# Designing a minibinder against a Pseudomonas BrnT toxin

The only cysteine in the target, a BrnT family toxin from Pseudomonas, sits on a helix that forms the binding site together with neighbouring strands and loops. The binder is a helical miniprotein of 68 residues. All structures and changes in binding described here come from computation, not experiment.

Target sequence: MQLIDIQFDKSKNAANKLKHRGISLAETEAVFYDERAITVEDNDHDEQRWITLGLDAKGRLLVVAYSYREPNVVRIISARVATPSERCVYFLEA

Starting binder sequence: MTRGERAVAHSRRVLRRHARRYPDAAAQLRRAIRRYERARGTRDERRTAMAVYKALLFLLIVALRHLF

Each trial alters the working design, the best binder so far, and is compared with it.

1. Q: What does p.Leu56Glu/p.Leu57Ser/p.Leu64Phe do in the binder's third helix? A: It gives a large predicted loss. The original leucines touch target Val89, the Ile38/Val40/Leu53 patch, and Thr83/Glu86, respectively. The variant cannot be placed reliably. Polar groups facing hydrophobic surfaces are a plausible cause, but the substitutions are not separated.

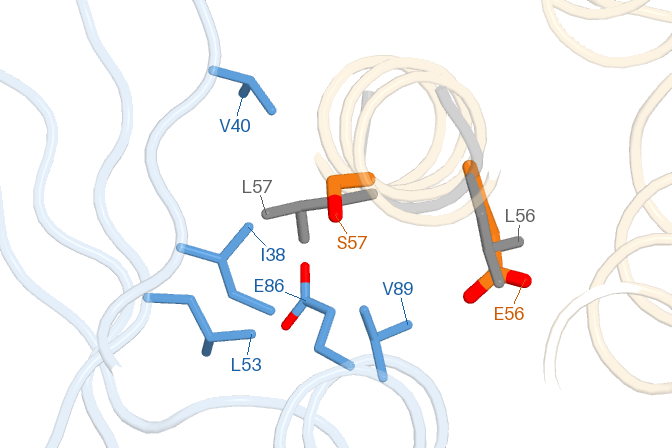
Binder p.Leu57Ser and p.Leu56Glu, overlaid on the earlier pose near target Ile38, Val40, Leu53 and Val89, with old side chains gray, new ones orange and target residues blue. In every panel, a dashed line is a polar contact in that particular model; a bond that most other predictions lack is treated as absent in the text.

2. Q: How does p.Phe68Met fare at the binder's tip? A: Predicted binding is stronger, and Met68 enters the working design. Methionine keeps phenylalanine's contacts with target Val63, Ala65 and Arg80 and its backbone hydrogen bond to Lys19, but loses Ile51 and the bond to His20. A flexible chain may fit more easily, though the contacts alone do not explain the gain.

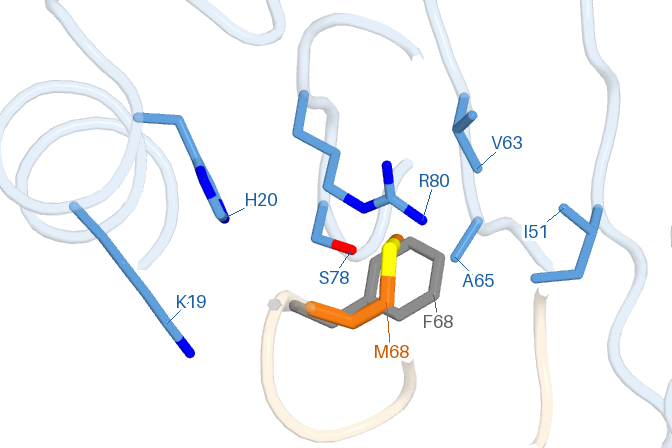
Binder p.Phe68Met among target Lys19, His20, Ile51, Val63, Ala65 and Arg80.

3. Q: What follows from p.Arg3Val in the first helix? A: Predicted affinity is lower. Valine still touches target Leu92 and Glu93, but cannot make arginine's hydrogen bond to the Ala94 backbone. Binder His10 also loses its bond to the target Ser85 backbone. A long hydrogen-bond donor seems to suit the target's tail.

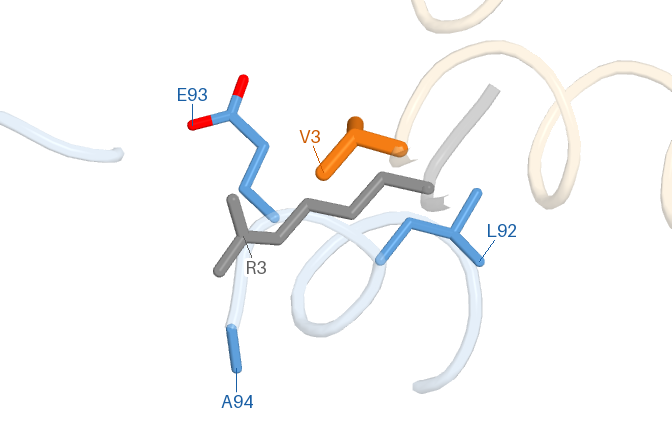
Binder p.Arg3Val beside target Leu92, Glu93 and Ala94.

4. Q: And p.Arg3Trp at the same position? A: This is expected to reduce affinity greatly. Arginine lies along target Leu92, Glu93 and Ala94, whereas the tryptophan variant has no dependable bound model. Bulk apparently cannot replace arginine's flexible reach and charge.

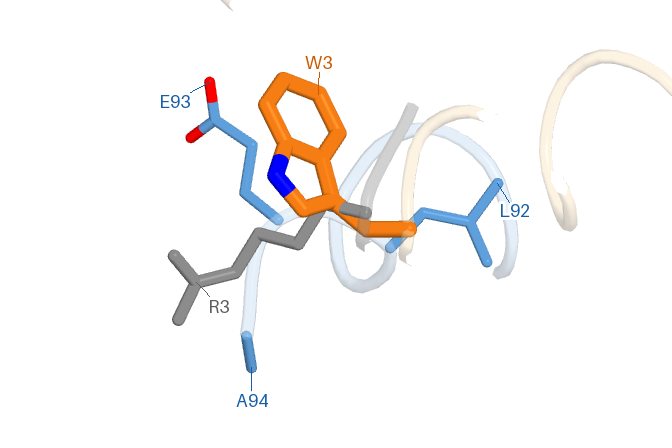
Binder p.Arg3Trp with target Leu92, Glu93 and Ala94.

5. Q: What is the effect of p.Phe58Asn in the third helix? A: It is predicted to be deleterious. Phenylalanine only grazes target Val40, Glu41 and Asp42, and asparagine grazes Glu41 alone. Such faint contacts explain little, and asparagine's poor helix-forming tendency may contribute.

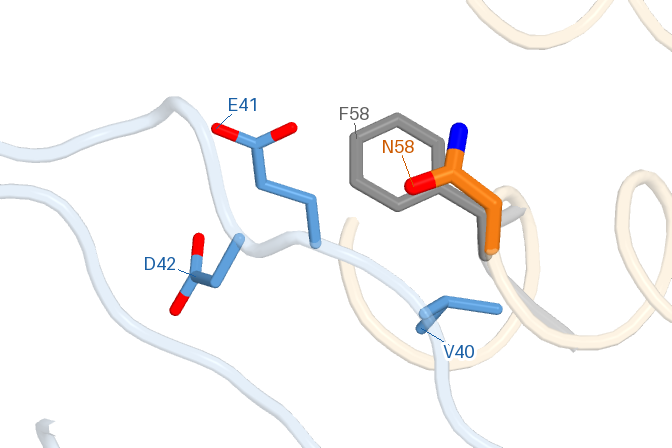
Binder p.Phe58Asn near target Val40, Glu41 and Asp42.

6. Q: How does p.Phe58Leu compare? A: It is predicted to be neutral, so Phe58 stays. Leucine still brushes target Val40 and Glu41, though not Asp42. Taken with trial 5, this suggests that a sizeable, largely nonpolar side chain suffices here, with or without a ring.

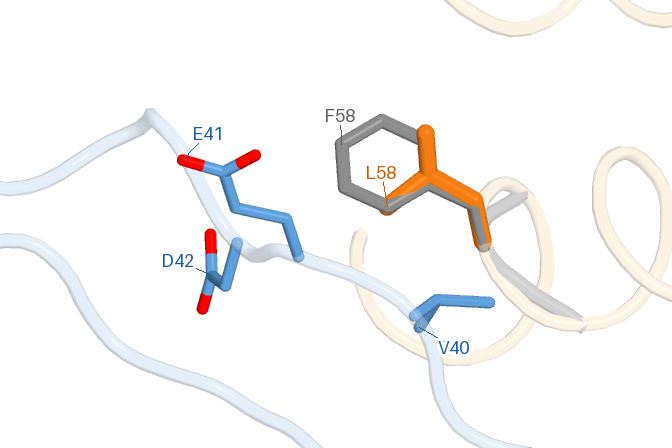
Binder p.Phe58Leu near target Val40, Glu41 and Asp42.

7. Q: What happens with p.Leu67Tyr at the end of the third helix? A: Predicted binding is weaker. Leucine rests against target Arg80 while its backbone bonds to His20, but tyrosine holds no lasting contact. Binder Met68 also leaves target Val63 and Arg80, suggesting that the larger ring unsettles the tip.

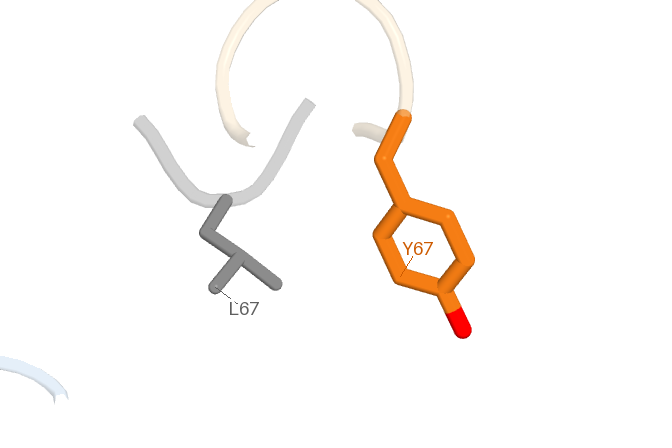
Binder p.Leu67Tyr, with the old binder overlaid on the new pose and no target residue near enough to draw.

8. Q: What does p.Leu57Gln do midway along the third helix? A: Predicted affinity is far lower. Leucine covers target Ile38 and Leu53, and with glutamine no trustworthy complex emerges. Burying an amide without hydrogen-bond partners is costly, and a similar penalty could apply to serine in trial 1.

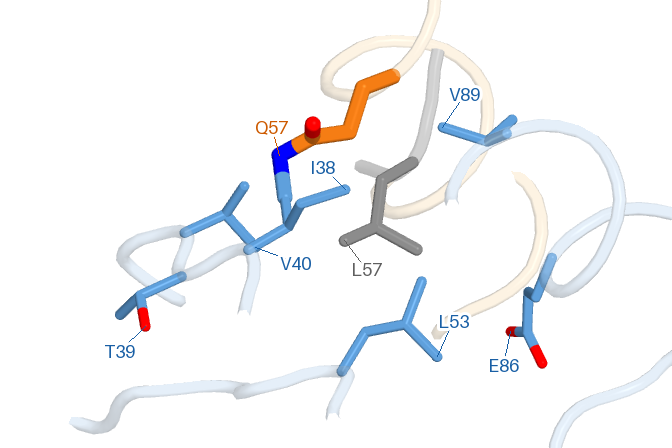
Binder p.Leu57Gln facing target Ile38, Val40, Leu53 and Val89.

9. Q: How does the combination p.Arg17Met/p.Lys54Thr/p.Leu60Ile fare? A: The predicted loss is large. Beforehand, binder Arg17 has no stable partner, Lys54 touches target Val40, and Leu60 lies against target Ser85 and Glu86. Afterwards, the binder's placement is uncertain. Threonine and isoleucine branch near the backbone and might strain the helix, but no single substitution can be blamed.

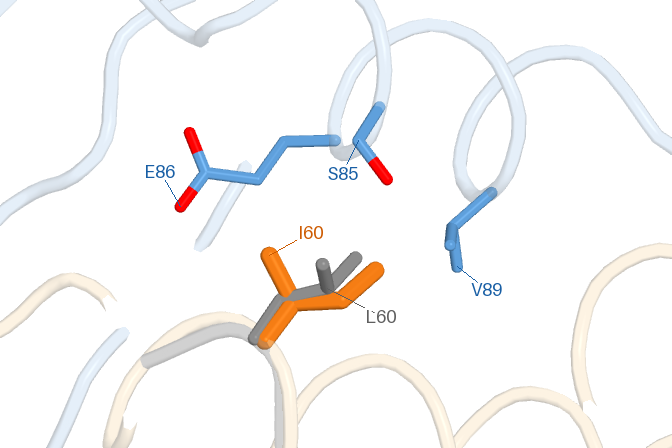
Binder p.Leu60Ile beside target Ser85, Glu86 and Val89.

10. Q: What comes of p.Leu64Asn in the third helix? A: It is expected to enhance affinity greatly, and Asn64 is carried forward. Leucine merely leans on target Thr83 and Glu86, whereas asparagine donates a hydrogen bond to Glu86. Giving that carboxylate a polar partner probably outweighs the lost contact between binder Met50 and target Glu93.

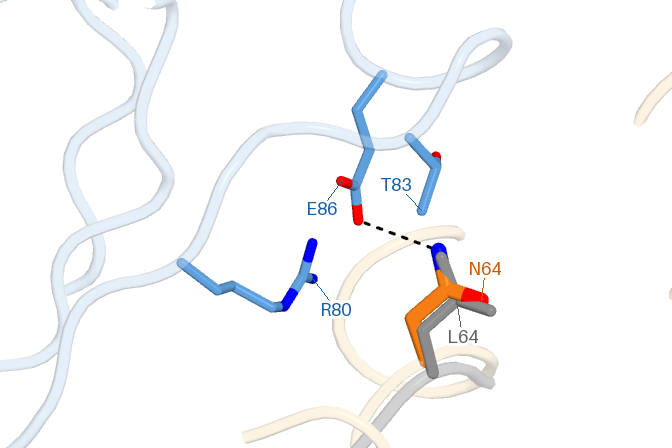
Binder p.Leu64Asn with target Arg80, Thr83 and Glu86.

11. Q: With Asn64 in place, what does p.Leu67Tyr do? A: Predicted binding is much weaker. Tyrosine keeps leucine's contact with target Arg80 and adds a backbone bond to His20, so local contacts do not explain the result. Among mixed changes elsewhere, binder Arg6 loses its bond to target Leu92, and binder His10 and Leu57 leave target Cys88 and Val40. The whole binder may shift.

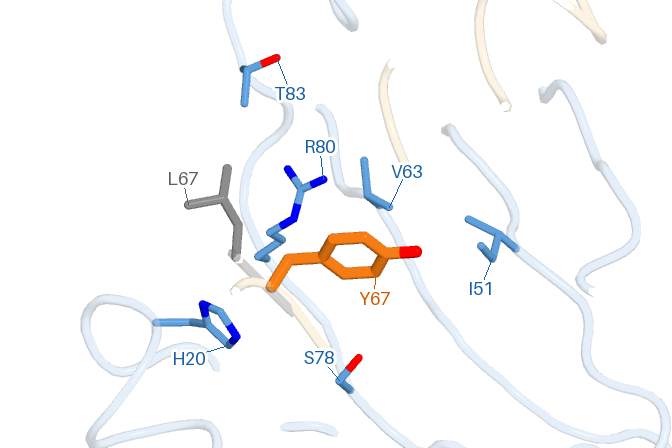
Binder p.Leu67Tyr among target His20, Ile51, Val63 and Arg80.

12. Q: What about p.Leu60Gln, a helical turn from binder Asn64? A: The result is a predicted loss. Glutamine retains leucine's packing against target Ser85 and Glu86 and adds hydrogen bonds to Ser85 and the Glu86 backbone, while binder Leu57 loses target Val40. The new bonds may not repay the cost of stripping water from the amide.

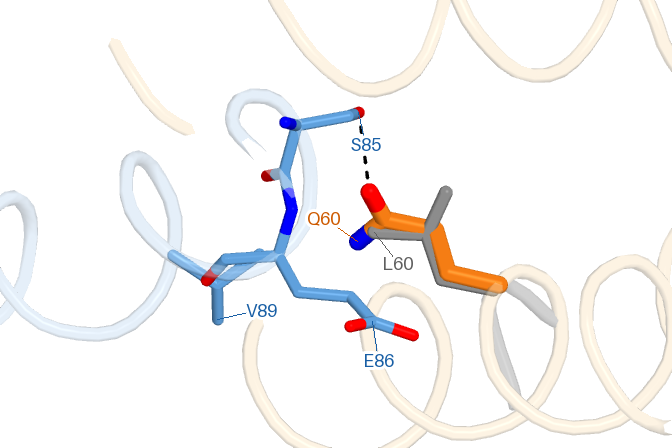
Binder p.Leu60Gln against target Ser85, Glu86 and Val89.

13. Q: How does binding respond to p.Ala7Lys/p.Tyr53Phe/p.Leu67Tyr? A: Predicted affinity is much lower. Binder Ala7 skims target Leu92 and binder Leu67 meets target Arg80, but neither replacement finds a steady partner. Binder Phe53 keeps tyrosine's contacts with target Leu92 and Glu93 and adds Val89, while binder Arg6 lets go of Leu92. Earlier trials make Tyr67 a suspect, without clearing the others.

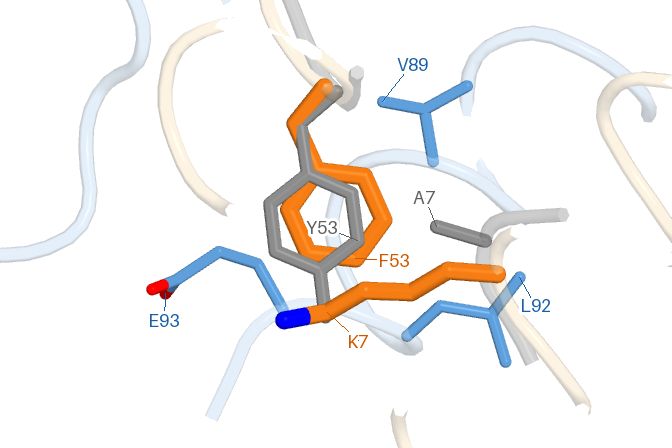
Binder p.Tyr53Phe and p.Ala7Lys near target Val89, Leu92 and Glu93.

14. Q: What does p.Arg65Asn do late in the third helix? A: It is predicted to be strongly deleterious. Arginine forms salt bridges with target Asp42 and Asp44, while the short, neutral asparagine makes no persistent contact. Other contacts rearrange, but the missing charge pairing is the likeliest cause.

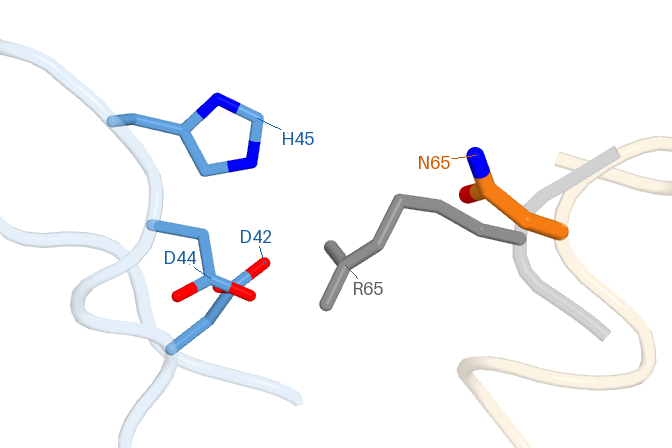
Binder p.Arg65Asn opposite target Asp42, Asp44 and His45.

15. Q: And what of p.Arg65His? A: It is expected to reduce affinity, though less severely. The salt bridges to target Asp42 and Asp44 again vanish, as does the backbone bond from binder Met68 to target His20. Histidine is shorter than arginine and mostly uncharged, which probably leaves it a poor partner for these aspartates.

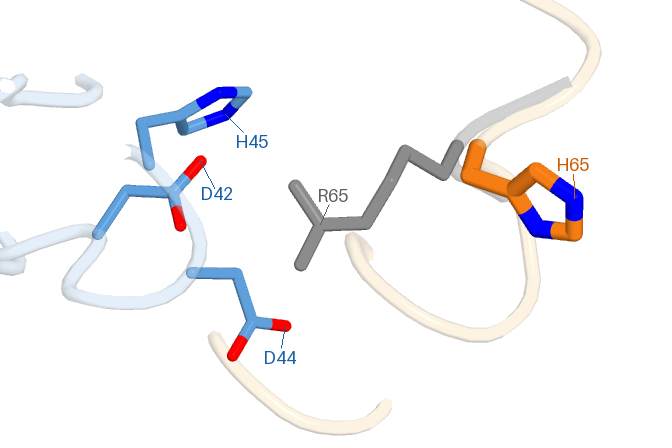
Binder p.Arg65His opposite target Asp42, Asp44 and His45.

16. Q: What results from p.His10Asp/p.Leu60Phe/p.Arg65Ile? A: There is a large predicted loss. Binder His10 had touched target Ser85, Cys88 and Leu92, binder Leu60 had covered Ser85 and Glu86, and binder Arg65 had paired with the aspartates. The variant cannot be positioned with any certainty. Removing Arg65 probably contributes, although the individual effects are unknown.

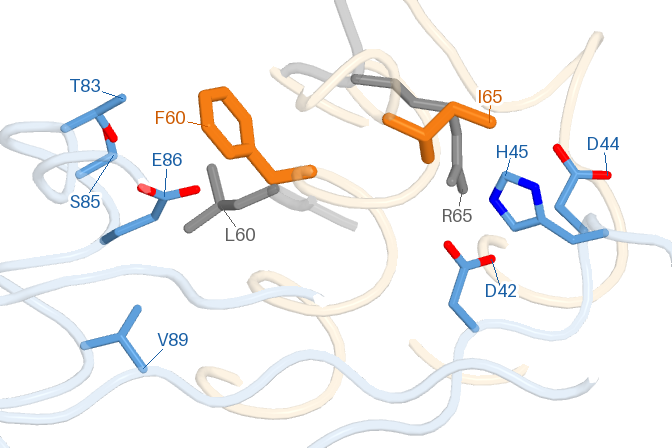
Binder p.Leu60Phe and p.Arg65Ile with target Asp42, Asp44, Ser85 and Glu86.

17. Q: What results from p.His10Phe/p.Tyr53Ile/p.Phe58Tyr? A: There is a predicted gain, and all three join the working design. Binder Phe10 gives up histidine's bond to the target Ser85 backbone and its Leu92 contact, covering Ser85, Cys88 and now Val89. Binder Ile53 meets target Ile38 instead of Leu92 and Glu93, and binder Tyr58 lightly skirts target Val40 through Asp44. Binder Arg6 gains a bond to the target Glu93 backbone. Better hydrophobic matching may be responsible, but the credit belongs to the set.

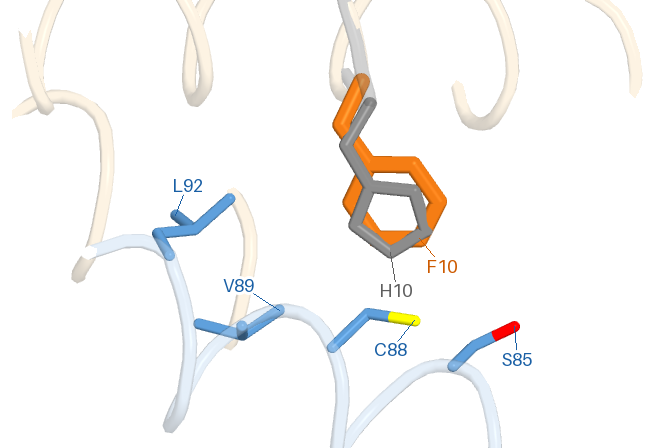
Binder p.His10Phe against target Ser85, Cys88, Val89 and Leu92.

The best design overall comes from trial 17 and carries p.His10Phe/p.Tyr53Ile/p.Phe58Tyr/p.Leu64Asn/p.Phe68Met. Its complex is modelled with confidence, and its predicted binding is far stronger than that of the starting binder.

Final binder sequence: MTRGERAVAFSRRVLRRHARRYPDAAAQLRRAIRRYERARGTRDERRTAMAVIKALLYLLIVANRHLM

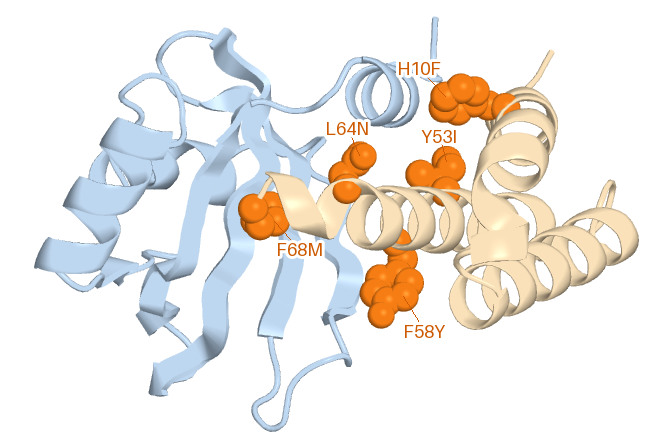
The final complex, with the target pale blue, the binder pale orange and side chains that differ from the start as orange spheres.

Against this target, the predictions favor a hydrophobic centre bordered by well-placed polar groups. Binder Leu57 covers target Ile38, Val40 and Leu53, while binder Leu56 and Leu60 lie on the target helix. Binder Phe10, Ile53 and Tyr58 are favored as a group. Around this centre, the models prefer a short amide at binder position 64 for target Glu86, arginine at 65 for target Asp42 and Asp44, and arginine at 3 for the target's tail, which binder Arg6 also holds. At the binder's tip, they favor Leu67 and a flexible Met68 beside target Arg80.

The predictions argue against glutamine at binder positions 57 and 60, asparagine at 58, tyrosine at 67, and uncharged replacements for Arg3 or Arg65.